Scientist: What surface of the target does this binder cover?

Colleague: A mostly helical face of competence protein ComFB from Piscirickettsiaceae, where aromatic side chains lie beside polar and charged ones. The minibinder, 67 residues long, lays two helices across it. All structures and effects on binding here are computed predictions, not laboratory measurements.

Scientist: The target sequence is MAMDTVHNYYERLIFNEIKEKYGDNIDENQAADMACIALNRIAPRYIRYDIDMSFYMSTDEHWEIQKRVTKAVKKAYKKVKD

The starting binder is QRRRRRRRRRIRERYKEKIKALEKQEEEFKRSNPKPSGGGDDEEALEILRRVLRNMLEELEEFERLQ

Here is the predicted structure of the unmutated complex.
């Protein structure tokens, strides 16, 4: 259904960051808590297809977005380990 | 139909060009920094670049799959 495509652009970036950098150190509940914390730290961008946003981004914008994701997930990790 | 196919091809080609440019930057960065000892700004920058490349490749794969 078309409504199922609606999502926040940052979801995939954040989920991938959590899994790849912190997956060995957290359980499923902590991963979900981290996702919520990180998503709430970045202003959401609702889209249907990721490439509709990414196509128009410069390489500098790709860099800045990934930096934001990395920082937000790192802060989220500290929070679930406190 | 023909117009949509042309647009999708242009998107695919441009996105692949951006990926190739970033891959070239990664190789140049690795050559300049073959042994990242200390984990300073250079190591962090390389890690971020690799994450950007992976995410862009995933986005391209999703774009191709949605057809």

Does Arg51Gln make this binder stickier to the target?

Colleague: No, it is predicted to be about equally sticky. In the binder's second helix, Arg51 forms salt bridges with target Glu17 and Glu20. Glutamine gives those up but still touches target Gln66, while binder Glu58 gains a salt bridge to target Arg12, which may compensate. The starting design stays.

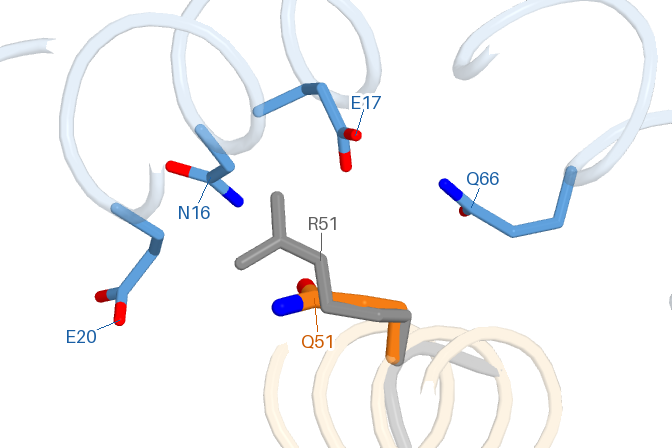
Arg51Gln is shown with the old side chain gray, the new one orange, and target Asn16, Glu17, Glu20 and Gln66 blue. The close-ups each come from a single predicted structure, whose polar contacts are dashed; only those that persist from model to model count as bonds in the text.

Scientist: Does Ile11Trp + Asn55Tyr make the association less stable?

Colleague: Yes, the modelled association becomes less stable. Originally, Ile11 in the binder's first helix rests against target Ile51 and Phe55, and Asn55 in the second touches target Leu13 and hydrogen-bonds to Gln66. The candidate cannot be placed reliably, so crowding by either large ring is only a guess. Neither is kept.

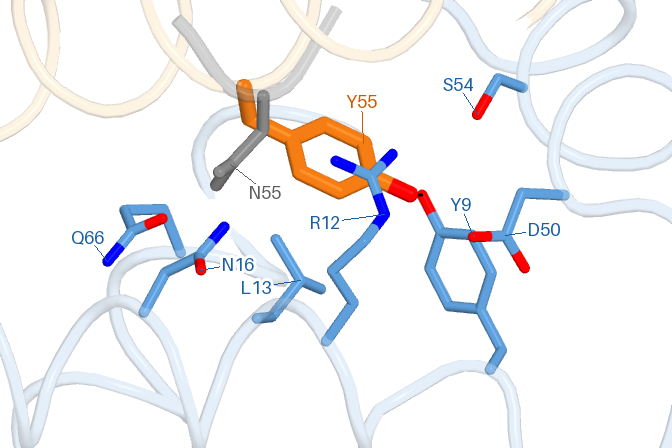
Asn55Tyr is shown among target residues including Leu13, Asn16 and Gln66.

Scientist: Any binding benefit from Leu22Phe?

Colleague: Yes, a predicted benefit. Leucine in the first helix contacts target Thr59, whereas phenylalanine reaches both Thr59 and His62. Its broader ring probably covers this patch more fully. This becomes the best design so far.

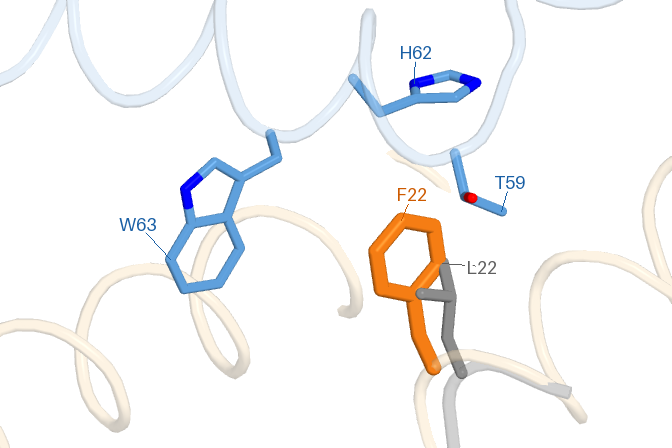
Leu22Phe is shown beside target Thr59, His62 and Trp63.

Scientist: What's Arg51Met + Leu66Arg likely to do to binding?

Colleague: Likely enhance it, according to the prediction. Binder Met51 loses the salt bridge to target Glu17, but keeps contact with Glu20 and Gln66 and adds Asn16. A flexible nonpolar chain may suit the carbon portions of those polar residues. Near the binder's end, Arg66 leans on target Tyr49 as leucine did. Both carry forward, though neither can be credited alone.

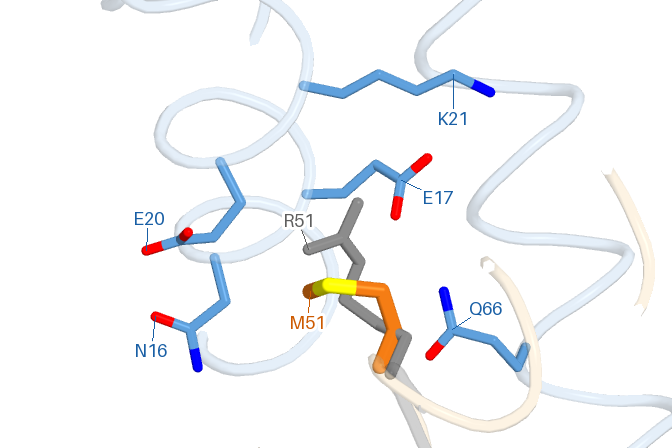
Arg51Met is shown with target Asn16, Glu17, Glu20, Lys21 and Gln66.

Scientist: Does Arg14Trp + Ile48Tyr make it stickier?

Colleague: No, it is predicted to be less sticky. Binder position 14 extends its reach from target Phe55 to Ile51 and Ser54, and position 48 adds target Lys67 and Thr70 to Trp63 and Gln66. However, binder Ile11 and Tyr15 both lose target Phe55, so the larger rings may gain contacts at their neighbours' expense. The pair is dropped.

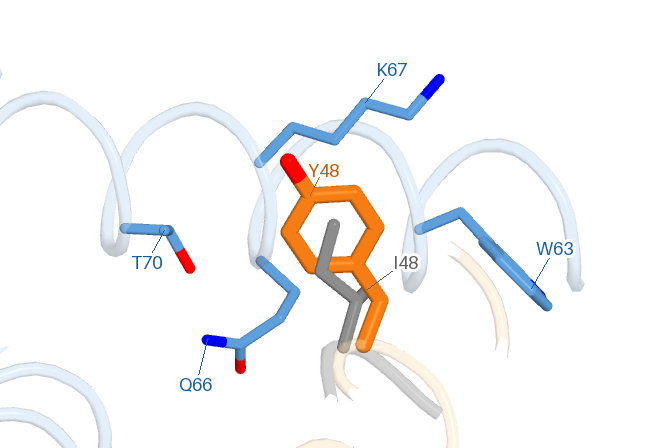
Ile48Tyr is shown against target Trp63, Gln66, Lys67 and Thr70.

Scientist: Does Glu58Leu destabilize the association?

Colleague: Yes, it is computed to be less stable. Glu58, in the binder's second helix, forms a salt bridge with target Arg12 and a hydrogen bond with Asn16. Leucine can make neither and only grazes them, which suggests this spot prefers a polar partner. Glutamate stays.

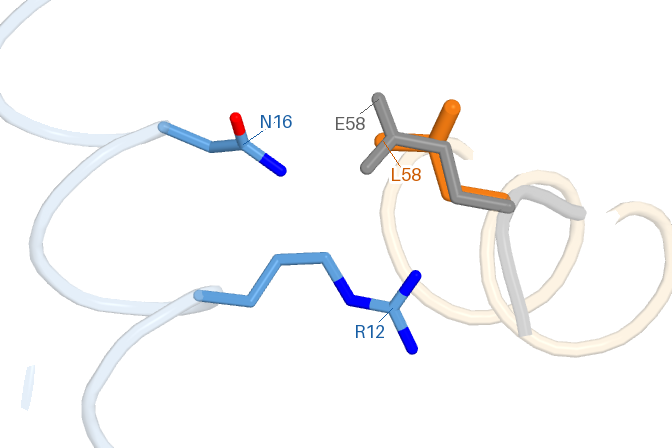
Glu58Leu is shown beside target Arg12 and Asn16.

Scientist: Any benefit from Arg14Lys + Glu59Asp?

Colleague: No benefit and no harm are predicted. Lysine touches target Phe55 as arginine did. The shorter acid at binder position 59 loses a hydrogen bond to target Tyr9, keeps one to Ser54 and gains a salt bridge to Arg12. Either acid sits near the negative charge of target Asp50. The best design so far is unchanged.

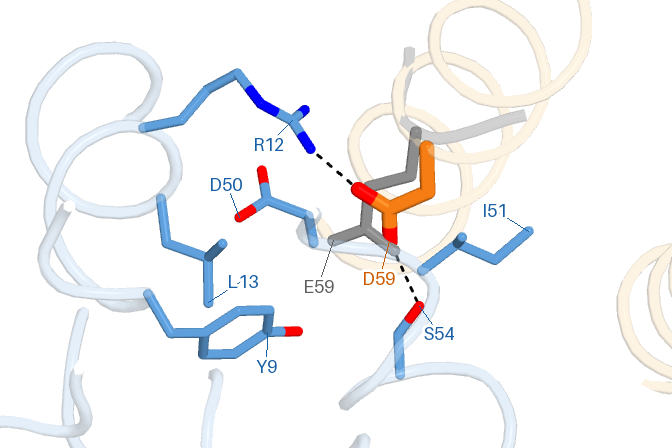
Glu59Asp is shown among target residues including Tyr9, Arg12, Asp50 and Ser54.

Scientist: What's Asn55Leu + Glu59Asp + Glu62Pro + Arg66Lys likely to do?

Colleague: Likely diminish binding, by a large predicted margin. In the best design so far, binder Asn55 hydrogen-bonds to target Asn16 and Gln66, binder Glu62 pairs with target Arg12, and binder Arg66 touches target Tyr49. No dependable arrangement emerges for the candidate, which is dropped. Leucine cannot make those hydrogen bonds and proline may disrupt the second helix, but the blame cannot be divided. Glu59Asp appears tolerated in the previous candidate.

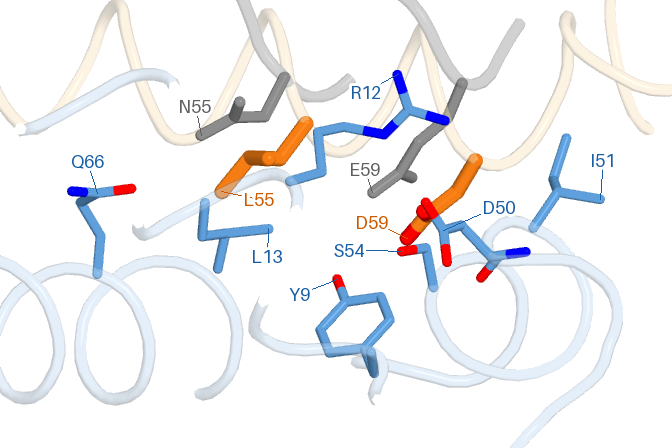
Glu59Asp + Asn55Leu is laid onto the earlier design's pose, near target Tyr9, Arg12, Leu13, Asp50 and Gln66.

Scientist: Does Asn55Phe + Met56Asn make the binder stickier?

Colleague: No, far less sticky in the prediction. A bulky ring replaces the hydrogen-bonding asparagine, and a short polar chain replaces the methionine lying against target His62. Either could be a poor match, but the placement is too uncertain to read new contacts. Neither carries forward.

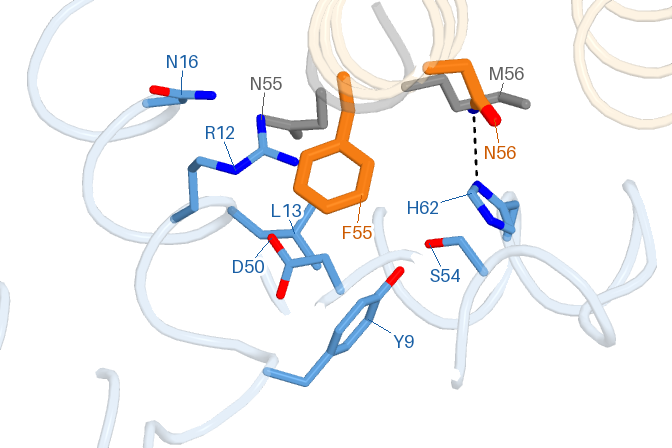
Asn55Phe + Met56Asn is shown with target residues including Leu13, Asn16 and His62.

Scientist: Does Gln25Phe + Glu59Met make the association less stable?

Colleague: No, it is predicted to become more stable. Binder Met59 gives up hydrogen bonds to target Tyr9 and Ser54, and lies against Tyr9, Arg12 and Asp50. Removing a negative charge beside target Asp50 plausibly helps. Binder position 25 goes from brushing target Trp63 to having no consistent contact, though its contribution isn't isolated. Both enter the best design so far.

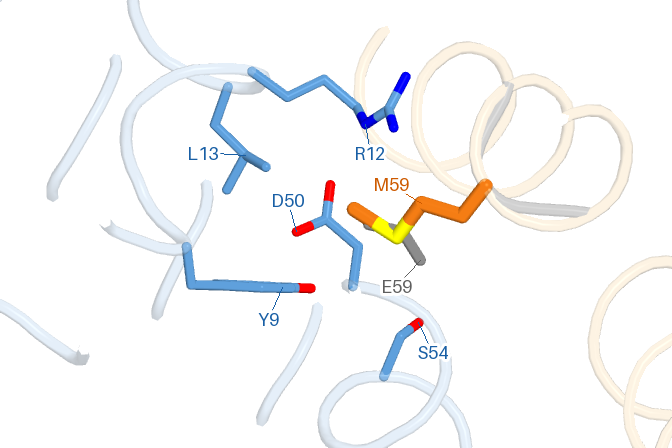
Glu59Met is shown with target Tyr9, Arg12, Leu13, Asp50 and Ser54.

Scientist: Any binding benefit from Lys18Gly + Ile48Val?

Colleague: None. The pair is a large predicted liability and is dropped. Binder Lys18 hydrogen-bonds to the backbone of target Phe55 and Met57. Glycine loses those links and may also loosen the first helix. Valine still meets target Trp63, Gln66 and Lys67, so the contacts point toward the glycine without clearing the smaller valine.

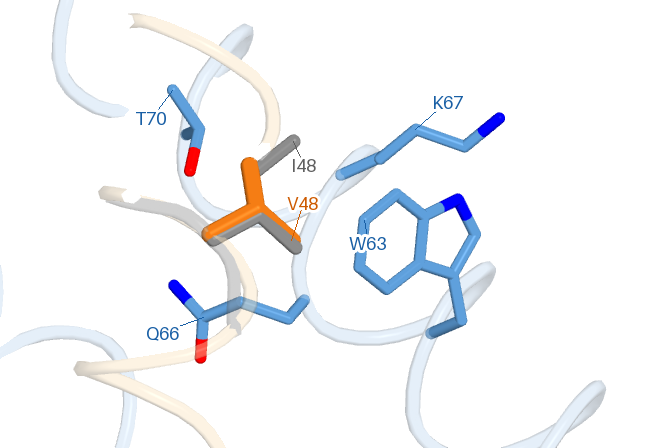
Ile48Val is shown against target Trp63, Gln66, Lys67 and Thr70.

Scientist: What's Asn55His + Glu58Arg likely to do?

Colleague: It is expected to diminish binding greatly. Histidine hydrogen-bonds to target Tyr9 instead of Asn16 and Gln66. Arginine still touches target Arg12, but brings a positive charge where there was a salt bridge, and it also loses the hydrogen bond to Asn16. Dismantling this polar network may explain the fall. Neither is kept.

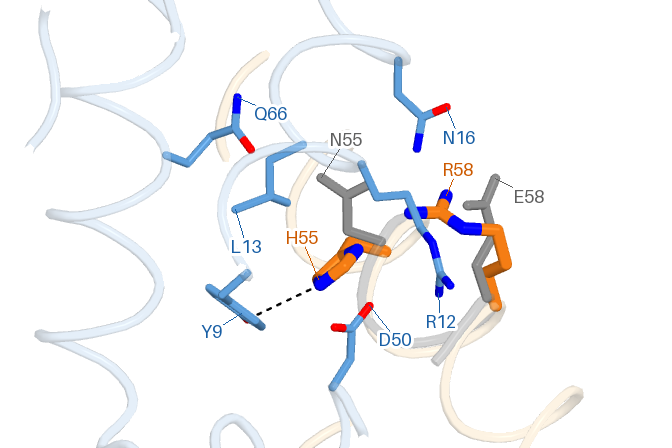
Asn55His + Glu58Arg is shown with target residues including Tyr9, Arg12, Asn16 and Gln66.

Scientist: Does Leu49Met + Met56Thr make it stickier?

Colleague: No, it is modelled as much less sticky. Binder position 49 touches target Trp63 either way, but threonine at 56 loses methionine's contact with target His62. Shorter reach is a plausible cause, although the substitutions aren't separated. The pair is discarded.

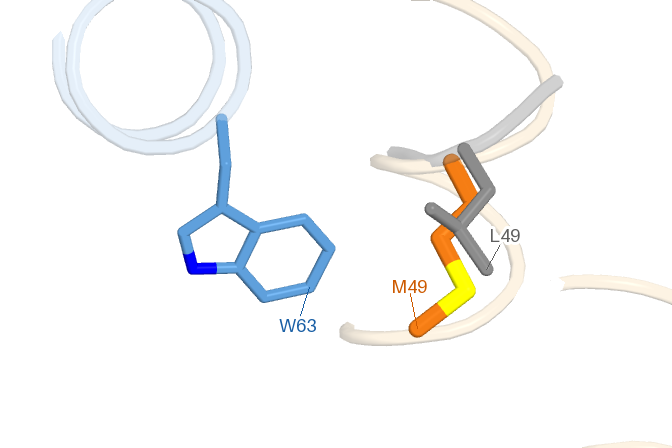
Leu49Met is shown beside target Trp63.

Scientist: Does Phe22Gln + Leu49Val make the association less stable?

Colleague: No, predicted stability is about the same. Glutamine keeps target Thr59 but loses His62, and valine retains target Trp63. Meanwhile, binder Phe25 settles against target Thr59 and Trp63, perhaps making up for the missing ring. The best design so far stands.

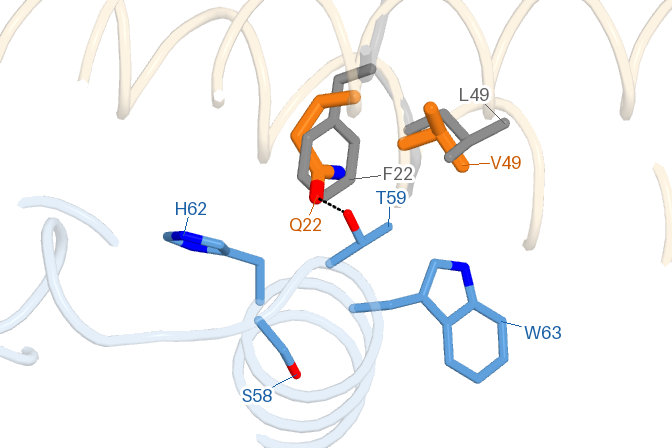
Phe22Gln + Leu49Val is shown with target Ser58, Thr59, His62 and Trp63.

Scientist: Any benefit from Glu58Asp?

Colleague: No benefit, no harm, by the prediction. Aspartate loses the salt bridge to target Arg12, yet still touches it and hydrogen-bonds to Asn16. Set beside Glu58Leu, this suggests that the hydrogen bond and close contact matter more than the salt bridge itself. Glutamate remains.

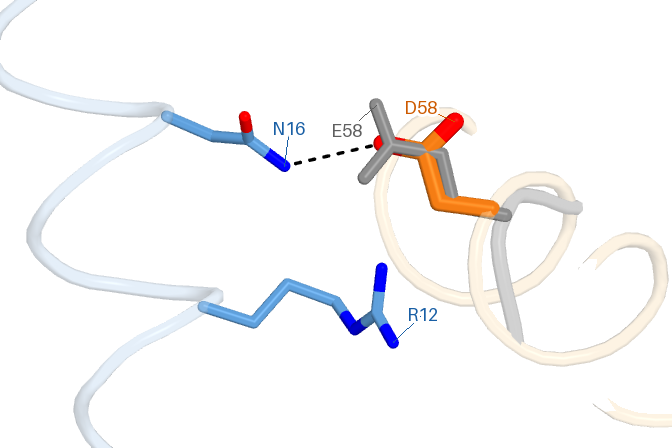
Glu58Asp is shown beside target Arg12 and Asn16.

Scientist: What's Tyr15Gly + Phe25Gln + Val52Ile + Leu53Ile likely to do?

Colleague: It is expected to enhance binding, and all four are kept. Binder Ile52 adds target Trp63 to valine's contacts with His62 and Gln66, and the binder's restored Gln25 hydrogen-bonds to that same tryptophan. Binder position 53 has no lasting contact before or after. Glycine gives up tyrosine's contacts with target Ile51 and Ser54 and only skims Phe55, but binder Lys18 and Met56 now press against that ring. Closer packing around the target's aromatics may outweigh the losses, though no single substitution can claim the gain.

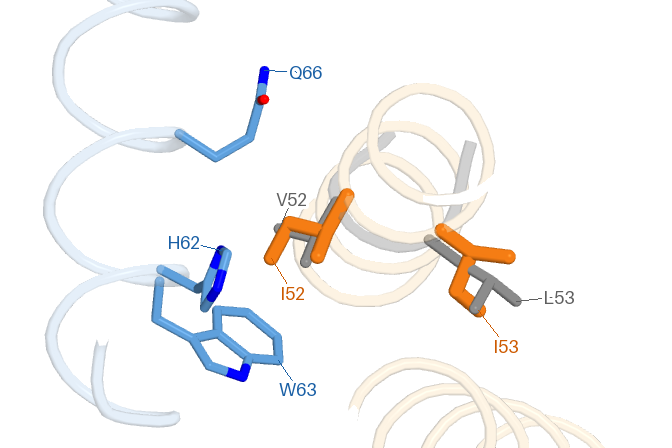
Val52Ile + Leu53Ile is shown with target His62, Trp63 and Gln66.

Scientist: Which design is best overall?

Colleague: That candidate, which is predicted to bind far better than the start. It carries Tyr15Gly + Leu22Phe + Arg51Met + Val52Ile + Leu53Ile + Glu59Met + Leu66Arg.

Its sequence is QRRRRRRRRRIRERGKEKIKAFEKQEEEFKRSNPKPSGGGDDEEALEILRMIIRNMLEMLEEFERRQ

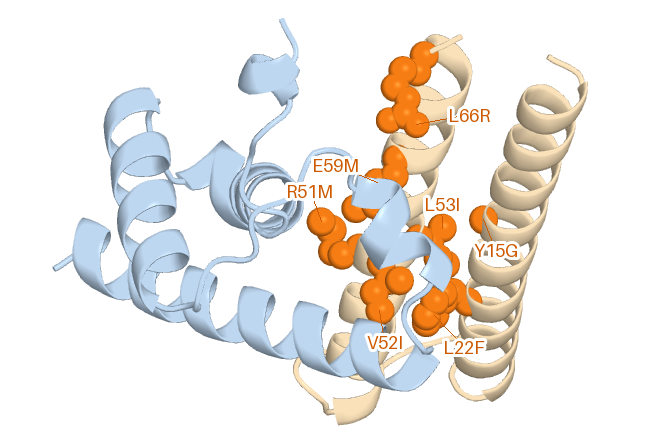
The final complex shows the target in pale blue and the binder in pale orange, with side chains that differ from the start as orange spheres.

Scientist: So what does this target want from a binder?

Colleague: The predictions favor nonpolar coverage of target Phe55, His62 and Trp63, supplied by binder Ile11, Phe22, Ile48, Leu49, Ile52 and Met56, with binder Lys18 reaching the target's backbone. They favor asparagine at binder position 55 and an acid of either length at 58, both hydrogen-bonding to target Asn16. Methionine appears to suit binder positions 51 and 59, the latter beside acidic target Asp50, though each arrives with another substitution.

They disfavor leucine at binder position 58. Every candidate that replaces Asn55, shortens Met56 or removes Lys18 in the binder also fares worse, as do those with arginine at 58 or large rings at 14 and 48, although these warnings all come from combined substitutions.